# Side-chain swaps in a minibinder against a Kribbella hydrolase

The target is a Kribbella metal-dependent hydrolase of the endonuclease/exonuclease/phosphatase family, possibly one domain of the full protein.

Target sequence: MLRIVAYNIQDGGHGRLEAIAAILRDLQPDAAAIVEANSRSNAEWLARELGYDIVFGHANTPFHLAWITRRPILSHHNHRHPVLSKTLLELDIDWDGQPLQLFATHLTPLLRPDREIRRLIEVEALLDVVRARPDRPRILVGDFNTTNPSAPVTRILDDGFVDCYDTVNPGQDGLTHPTDAPTWRLDFIFASRSLAPRLRSCQVHAGEELVPVSDHFPVSATFA

Starting minibinder, 90 residues in three helices: DDDDAFDEFFDDFFAMYEDEDDGDNSLEGILMRIIFLLMLLAYLLKSKDNSPANKKLKKMIIDTLKELAKEFFEAIKEEMKRRRRRRRRR

Predicted structure:
């Protein structure tokens, strides 16, 4: 079993780190993408609190990313492509003797047409980077600041990924943002088609107790 | 090289656009979005890439420019009405 979590913790999790750590601990991720890891020291604290290793991804804007994991790390790469508003953070882990590529990203915000065009350009750039990596099973996660269907998400699906939430929960909304009035599913876990038969679950972890912790709910996917 | 200089300028413009005040519907904000999309369209036309992805991107840009042009025109009309009213009262 492999559990992957994507969690936008809002502005580095300042003042909310103990609650964020408790949520991550309850989720029992094998690897978690921390989106809006604006504070490196906060992200490092979260990793230490869980007893996990951390890989930090400096972005082109102050909204950084981190991977934290309890699995053996094979390699990591921070792909800071100039087109991306943030970055594409690669974490390569050993999954029971098999290499697995994990990618985290955070696309430009706002649900308006000019930003959607920017997001499509960002998706083209990140897919070029991903295709240049060794051909292995891969998972792409994060805050895409757009919905499914949309041009950016459709482009990812056309490249050979599945939307894990939509695959397991057809017809369900899975709203991730904002937590106080959920309206949009902006946070995704995409898996390459080679991993799709191993997908067992994908959940948006919503609840009143999570509302003050971040303006996004965490998303998890479990593979076997 | 001219291509290197253009790519560097384009990257700088993307960074500036990202820092723009989100949700600004002023004449200036609308104009900056129009300029961004026109520069992006020019870049895509220079590349001569006719892939389905680039064709879709060009169409999205053109459709968005049409909507922004309407918004810009309406914003100008409202500003002209305000100026005429102020002149009459003075």
């Amino acid at each position: 079993m492999l559990r992957i979590v994507a969690y936008n913790i809002q502005d580095g999790g300042h003042g909310r780190l103990e609650a964020i750590a408790a949520i991550l601990r309850d989720l029992q991720p094998d690897a978690a993408a921390i989106v809006e890891a604006n504070s490196r020291s906060n992200a490092e604290w979260l990793a230490r609190e869980l007893g996990y290793d951390i890989v930090f991804g400096h972005a082109n804007t102050p909204f950084h990313l981190a991977w934290i994991t309890r699995r053996p790390i094979l390699s990591h790469h921070n792909h800071r492509h100039p087109v991306l508003s943030k970055t594409l953070l690669e974490l390569d882990i050993d999954w029971d003797g098999q290499p697995l590529q994990l990618f985290a990203t955070h696309l430009t915000p706002l649900l308006r047409p000019d930003r959607e065009i920017r997001r499509l350009i960002e998706v083209e750039a990140l897919l070029d980077v991903v295709r240049a990596r060794p051909d292995r099973p891969r998972i792409l996660v994060g805050d895409f600041n757009t919905t499914n269907p949309s041009a950016p998400v459709t482009r990812i699906l056309d490249d050979g990924f599945v939307d894990c939430y939509d695959t397991v929960n057809p017809g369900q909304d899975g709203l991730t943002h904002p937590t106080d009035a959920p309206t949009w599913r902006l946070d995704f876990i995409f898996a390459s088609r080679s991993l799709a038969p191993r997908l067992r679950s994908c959940q948006v972890h919503a609840g009143e107790e999570l509302v003050p912790v971040s303006d996004h709910f965490p998303v998890s996917a479990t593979f076997a | 090289d001219d291509d290197d200089a253009f790519d560097e300028f384009f990257d700088d413009f993307f960074a500036m656009y990202e820092d723009e005040d989100d949700g600004d519907n002023s004449l200036e904000g609308i104009l900056m979005r129009i300029i961004f999309l026109l520069m992006l369209l020019a870049y895509l036309l220079k590349s001569k890439d006719n892939s389905p992805a680039n064709k879709k991107l060009k169409k999205m840009i053109i459709d968005t420019l049409k909507e922004l042009a309407k918004e810009f025109f309406e914003a100008i009309k409202e500003e002209m009405k305000r100026r005429r009213r102020r002149r009459r009262r003075r």

The site centres on a target helix bearing hydrophobic I117, L120 and I121 beside charged D114, R115 and R118. Neighbouring target loops add P82, V83 and R112.

All structures and binding outcomes here are computed, not measured. Each candidate is made from, and compared with, the working design, the best so far.

## E18D, L57F and M60I

On a quick pass, E18D, L57F and M60I seem to hurt predicted binding. Binder E18 originally forms salt bridges with target K86 and R115, while binder L57 and M60 cover the hydrophobic helix. The candidate cannot be placed reliably, so the cause is unclear, and the swaps are dropped.

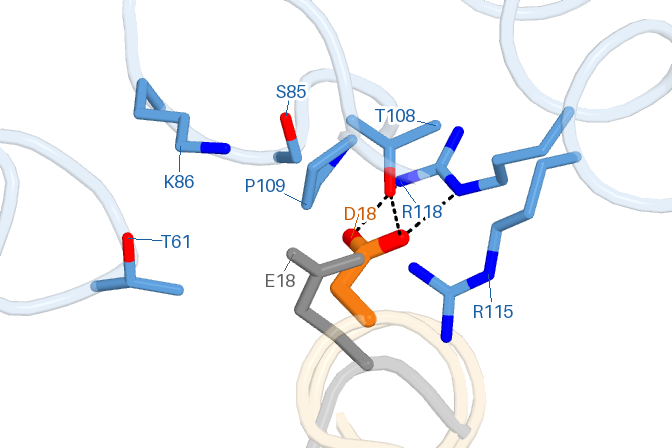
E18D (old side chain gray, new orange) is shown with target residues in blue, including K86, T108 and R115. Here and below, any dashes link polar atoms that lie close in one sampled model; some don't hold up in repeat predictions, and the text doesn't count them.

## Y17F, E18Q, R33P and L57P

Our model suggests that Y17F, E18Q, R33P and L57P hinder recognition of the target. They remove a hydroxyl and charges that engage target K86, D114 and R115, and put prolines into two binder helices. Either could do harm, but no dependable complex emerges to distinguish them. None is kept.

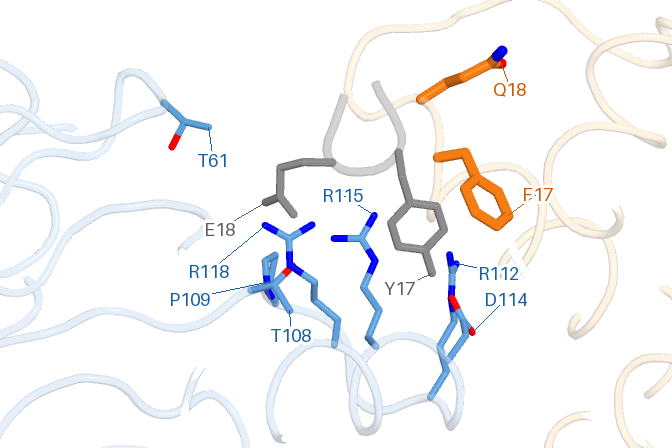
E18Q and Y17F are overlaid on the earlier pose, near target D114 and R115.

## D3K

Following D3K, the complex is predicted to be more stable, and the swap is kept. Neither residue at this helix 1 position touches the target steadily, so direct contacts do not explain the gain. Elsewhere, binder E20 gains a salt bridge to target R112, while binder R33 loses one to target D114.

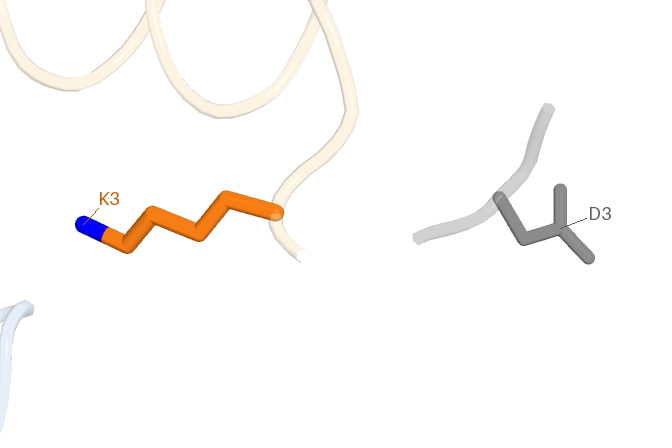
D3K is shown with the old binder overlaid on the new pose and no target residue close enough to draw.

## E18A and F36T

E18A and F36T yield a binder predicted to be roughly equivalent to the working design, which stays. Binder A18 gives up salt bridges to target R115 and R118 but makes backbone hydrogen bonds, and binder position 36 leaves target R118. The binder shifts and its D19 pairs with target K86, perhaps compensating.

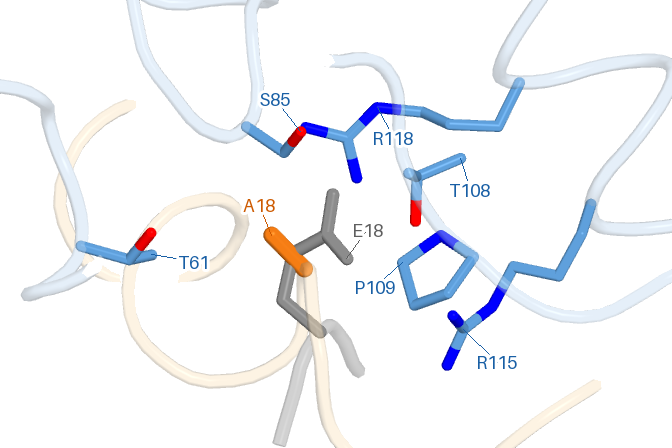
E18A is shown near target S85, T108, R115 and R118.

## E20A and D21S

At first look, E20A and D21S seem to help predicted binding, and both carry forward. At the end of binder helix 1, position 20 loses its salt bridges to target R112 and R115, but S21 hydrogen-bonds to both, where aspartate only grazed R112. Farther off, binder K3 now pairs with target D128.

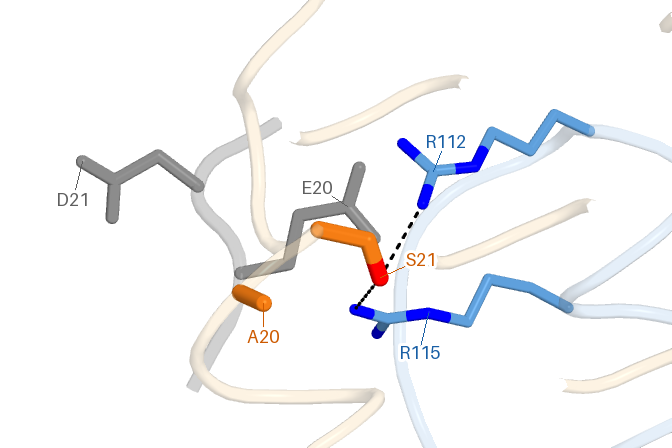
D21S and E20A appear beside target R112 and R115, with the old binder overlaid on the new pose.

## F6I, D22N, D24W and L57V

Our model suggests that F6I, D22N, D24W and L57V greatly hinder recognition. Beforehand, binder F6 rests against target I121 and binder D22 pairs with target R115. Smaller hydrophobic residues and lost loop charges may both matter, but the new arrangement is too uncertain to say. The swaps are discarded.

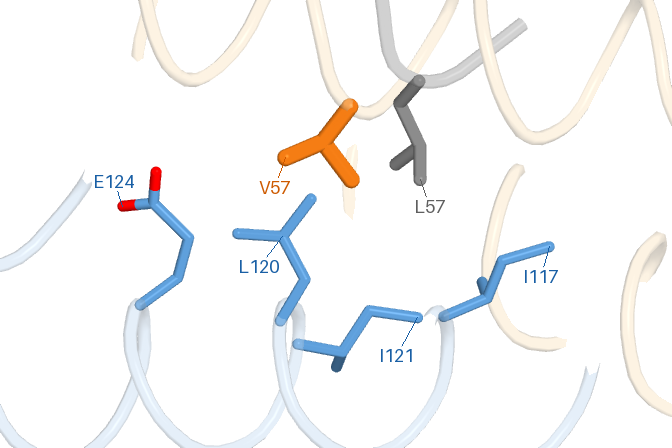
L57V is shown with target I117, L120 and I121.

## D11A, M16I, R87D and R89T

Following D11A, M16I, R87D and R89T, the modelled complex is more stable, and all are retained. Binder A11 settles against target P82, which aspartate only brushed, and binder F14 gains contact with target I121. A methyl group plausibly suits the nonpolar proline ring better than a carboxylate. The other swaps make no lasting contact, though they may contribute.

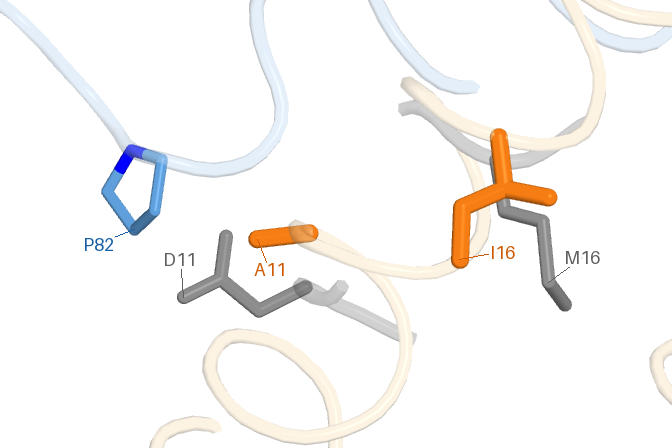
D11A and M16I are shown with target P82.

## M60A

M60A, applied alone, yields a much looser predicted binder and is rejected. From binder helix 3, methionine spans target I117, L120 and A151, whereas alanine reaches only I117. The long, flexible side chain probably fills space that a methyl cannot, and new salt bridges from binder E18 do not make up the loss.

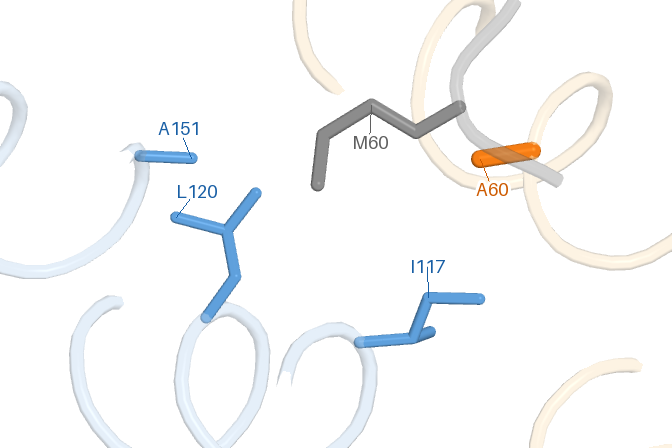
M60A is shown with target I117, L120 and A151.

## D12S, F14M, D22E and M39E

A quick pass suggests that D12S, F14M, D22E and M39E badly hurt predicted binding, so none is adopted. Binder F14 lies against target V83, R118 and I121; methionine keeps only R118, although binder F10 takes up the other two. The remaining positions have little or no contact, making the lost ring a plausible but unproven cause.

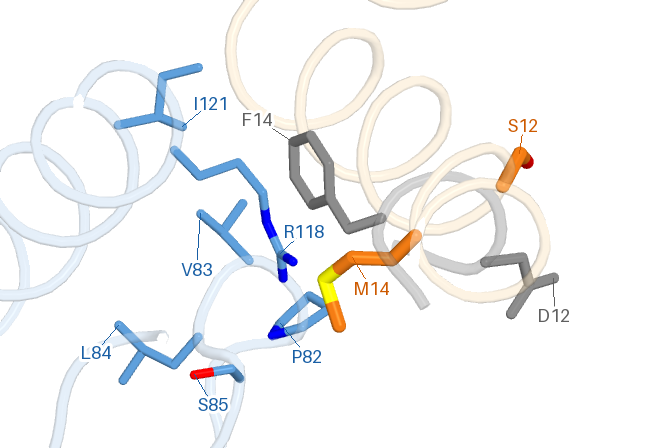
F14M and D12S are shown near target V83, R118 and I121.

## S21D and T64V

Our model suggests that S21D and T64V hinder recognition, and the working design stands. Binder D21 trades hydrogen bonds for salt bridges with target R112 and R115, but sits near the like-charged target D114. Binder V64 adds contact with target I117, yet its own effect cannot be separated.

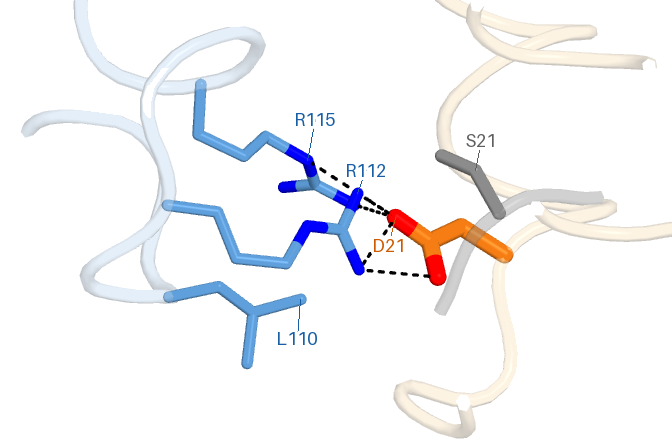
S21D is shown with target L110, R112 and R115.

## A20V, A53V and N54F

Following A20V, A53V and N54F, the computed complex is more stable, and this becomes the working design. On binder helix 3, V53 reaches target L120 and E124, where alanine had no regular contact. Binder L57 now meets target L120 and I121, while binder M60 exchanges target L120 for E116. Fuller coverage of the target helix may explain the gain, though binder V20 and F54 could act indirectly.

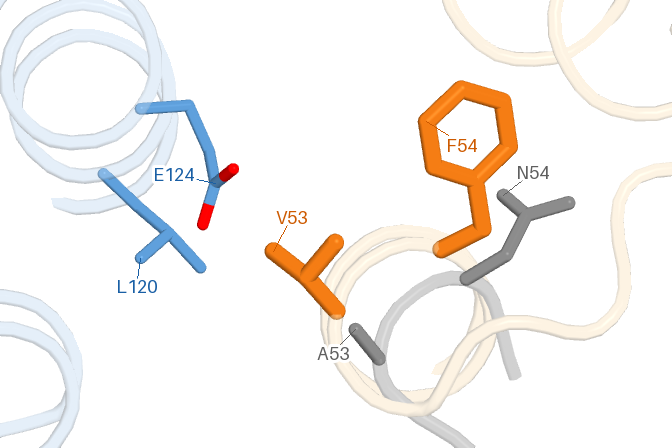
A53V and N54F are shown with target L120 and E124.

## F6Y, D7E, L37H and L57A

Together, F6Y, D7E, L37H and L57A yield a far looser predicted binder and are set aside. Binder F6, L37 and L57 previously cover target I117, L120 and I121, and binder D7 hydrogen-bonds to target H81. More polar or smaller residues probably suit that hydrophobic patch poorly, but no trustworthy pose supports this reading.

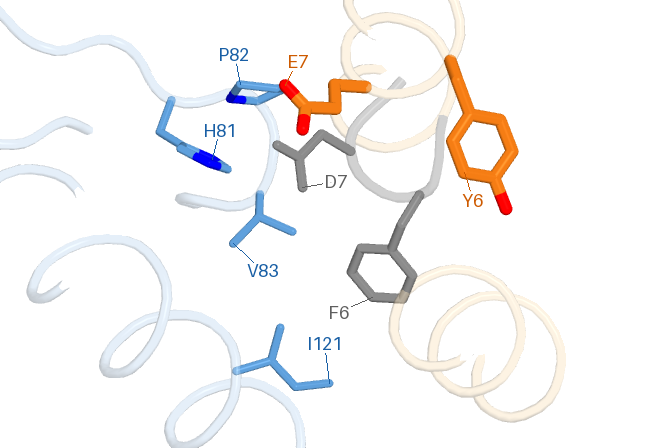
D7E and F6Y are shown near target H81, V83 and I121.

## F14M, T64V and R82I

At first look, F14M, T64V and R82I seem to hurt predicted binding severely, and they are dropped. Binder M14 again loses target V83 and I121, binder V64 again adds target I117, and binder position 82 stays off the interface. A second large loss involving F14M strengthens the case for phenylalanine without isolating it.

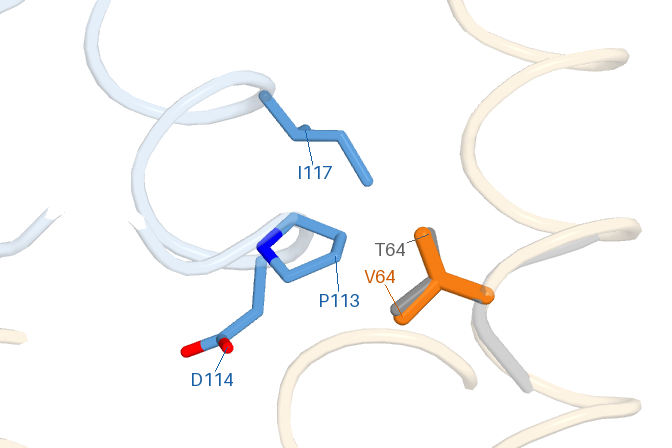
T64V is shown with target P113, D114 and I117.

## A5R, D7L and L31G

Our model suggests that A5R, D7L and L31G strongly hinder recognition, so none is kept. Binder L7 touches target V83 and A125 but loses aspartate's hydrogen bond to target H81. Binder positions 5 and 31 make no persistent contact, although glycine could destabilise helix 2.

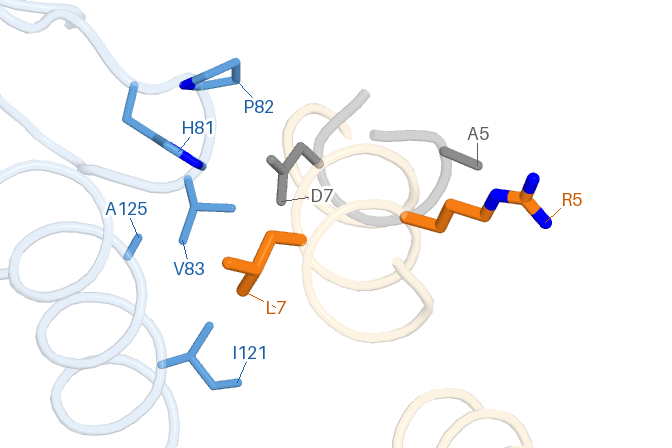
D7L and A5R are shown near target H81, V83 and A125.

## S21D

Following S21D alone, the complex is predicted to be less stable, and serine stays. Aspartate again forms salt bridges with target R112 and R115 while approaching target D114, and binder Y17 loses its hydrogen bond to target R115. A neutral hydroxyl probably suits this mixed-charge patch because it engages the arginines without repelling the nearby acid.

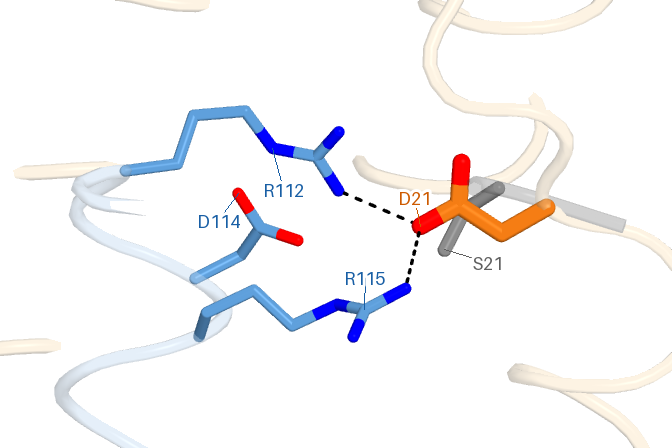
S21D is shown with target R112, D114 and R115.

## A15N and L27A

A15N and L27A yield a looser predicted binder and are not retained. Binder N15 only skims target R118, and binder position 27 has no stable contact. Elsewhere, binder F14 loses target V83 and binder Y17 loses target R115, suggesting an indirect disturbance of helix 1.

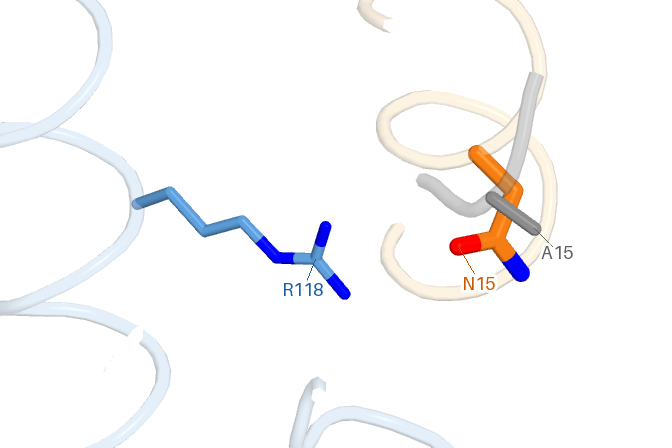
A15N is shown with target R118.

## The design with D3K, D11A, M16I, E20V, D21S, A53V, N54F, R87D and R89T

The best design overall is the candidate that adds A20V, A53V and N54F. It is predicted to bind far better than the start, with a confidently modelled interface.

Final sequence: DDKDAFDEFFADFFAIYEDVSDGDNSLEGILMRIIFLLMLLAYLLKSKDNSPVFKKLKKMIIDTLKELAKEFFEAIKEEMKRRRRRDRTR

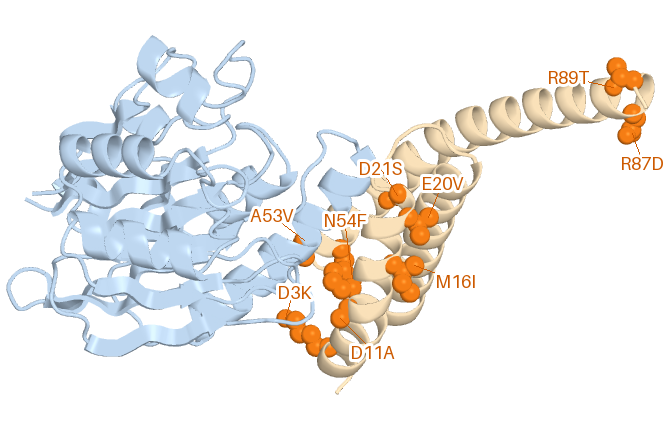
The final complex shows the target in pale blue, the binder in pale orange and side chains changed from the start as orange spheres.

The predictions favour broad hydrophobic cover of target I117, L120 and I121, supplied by binder F6, F14, L37, L40, V53, L57, M60 and I61. The evidence is clearest for a long side chain at position 60. Support for an aromatic ring at 14, valine at 53 and leucine at 57 comes from combined swaps, as does support for alanine at 11 against target P82.

Around this core they favour polar partners: neutral serine at binder position 21 for target R112 and R115 and, less certainly, binder Y17 for target D114 and R115, and binder D7 for target H81. Lysine is preferred to aspartate at binder position 3, which ends up paired with target D128. The predictions argue against alanine at 60 and aspartate at 21 and, more tentatively, against shrinking the other hydrophobic contacts or placing proline or glycine within the binder's helices.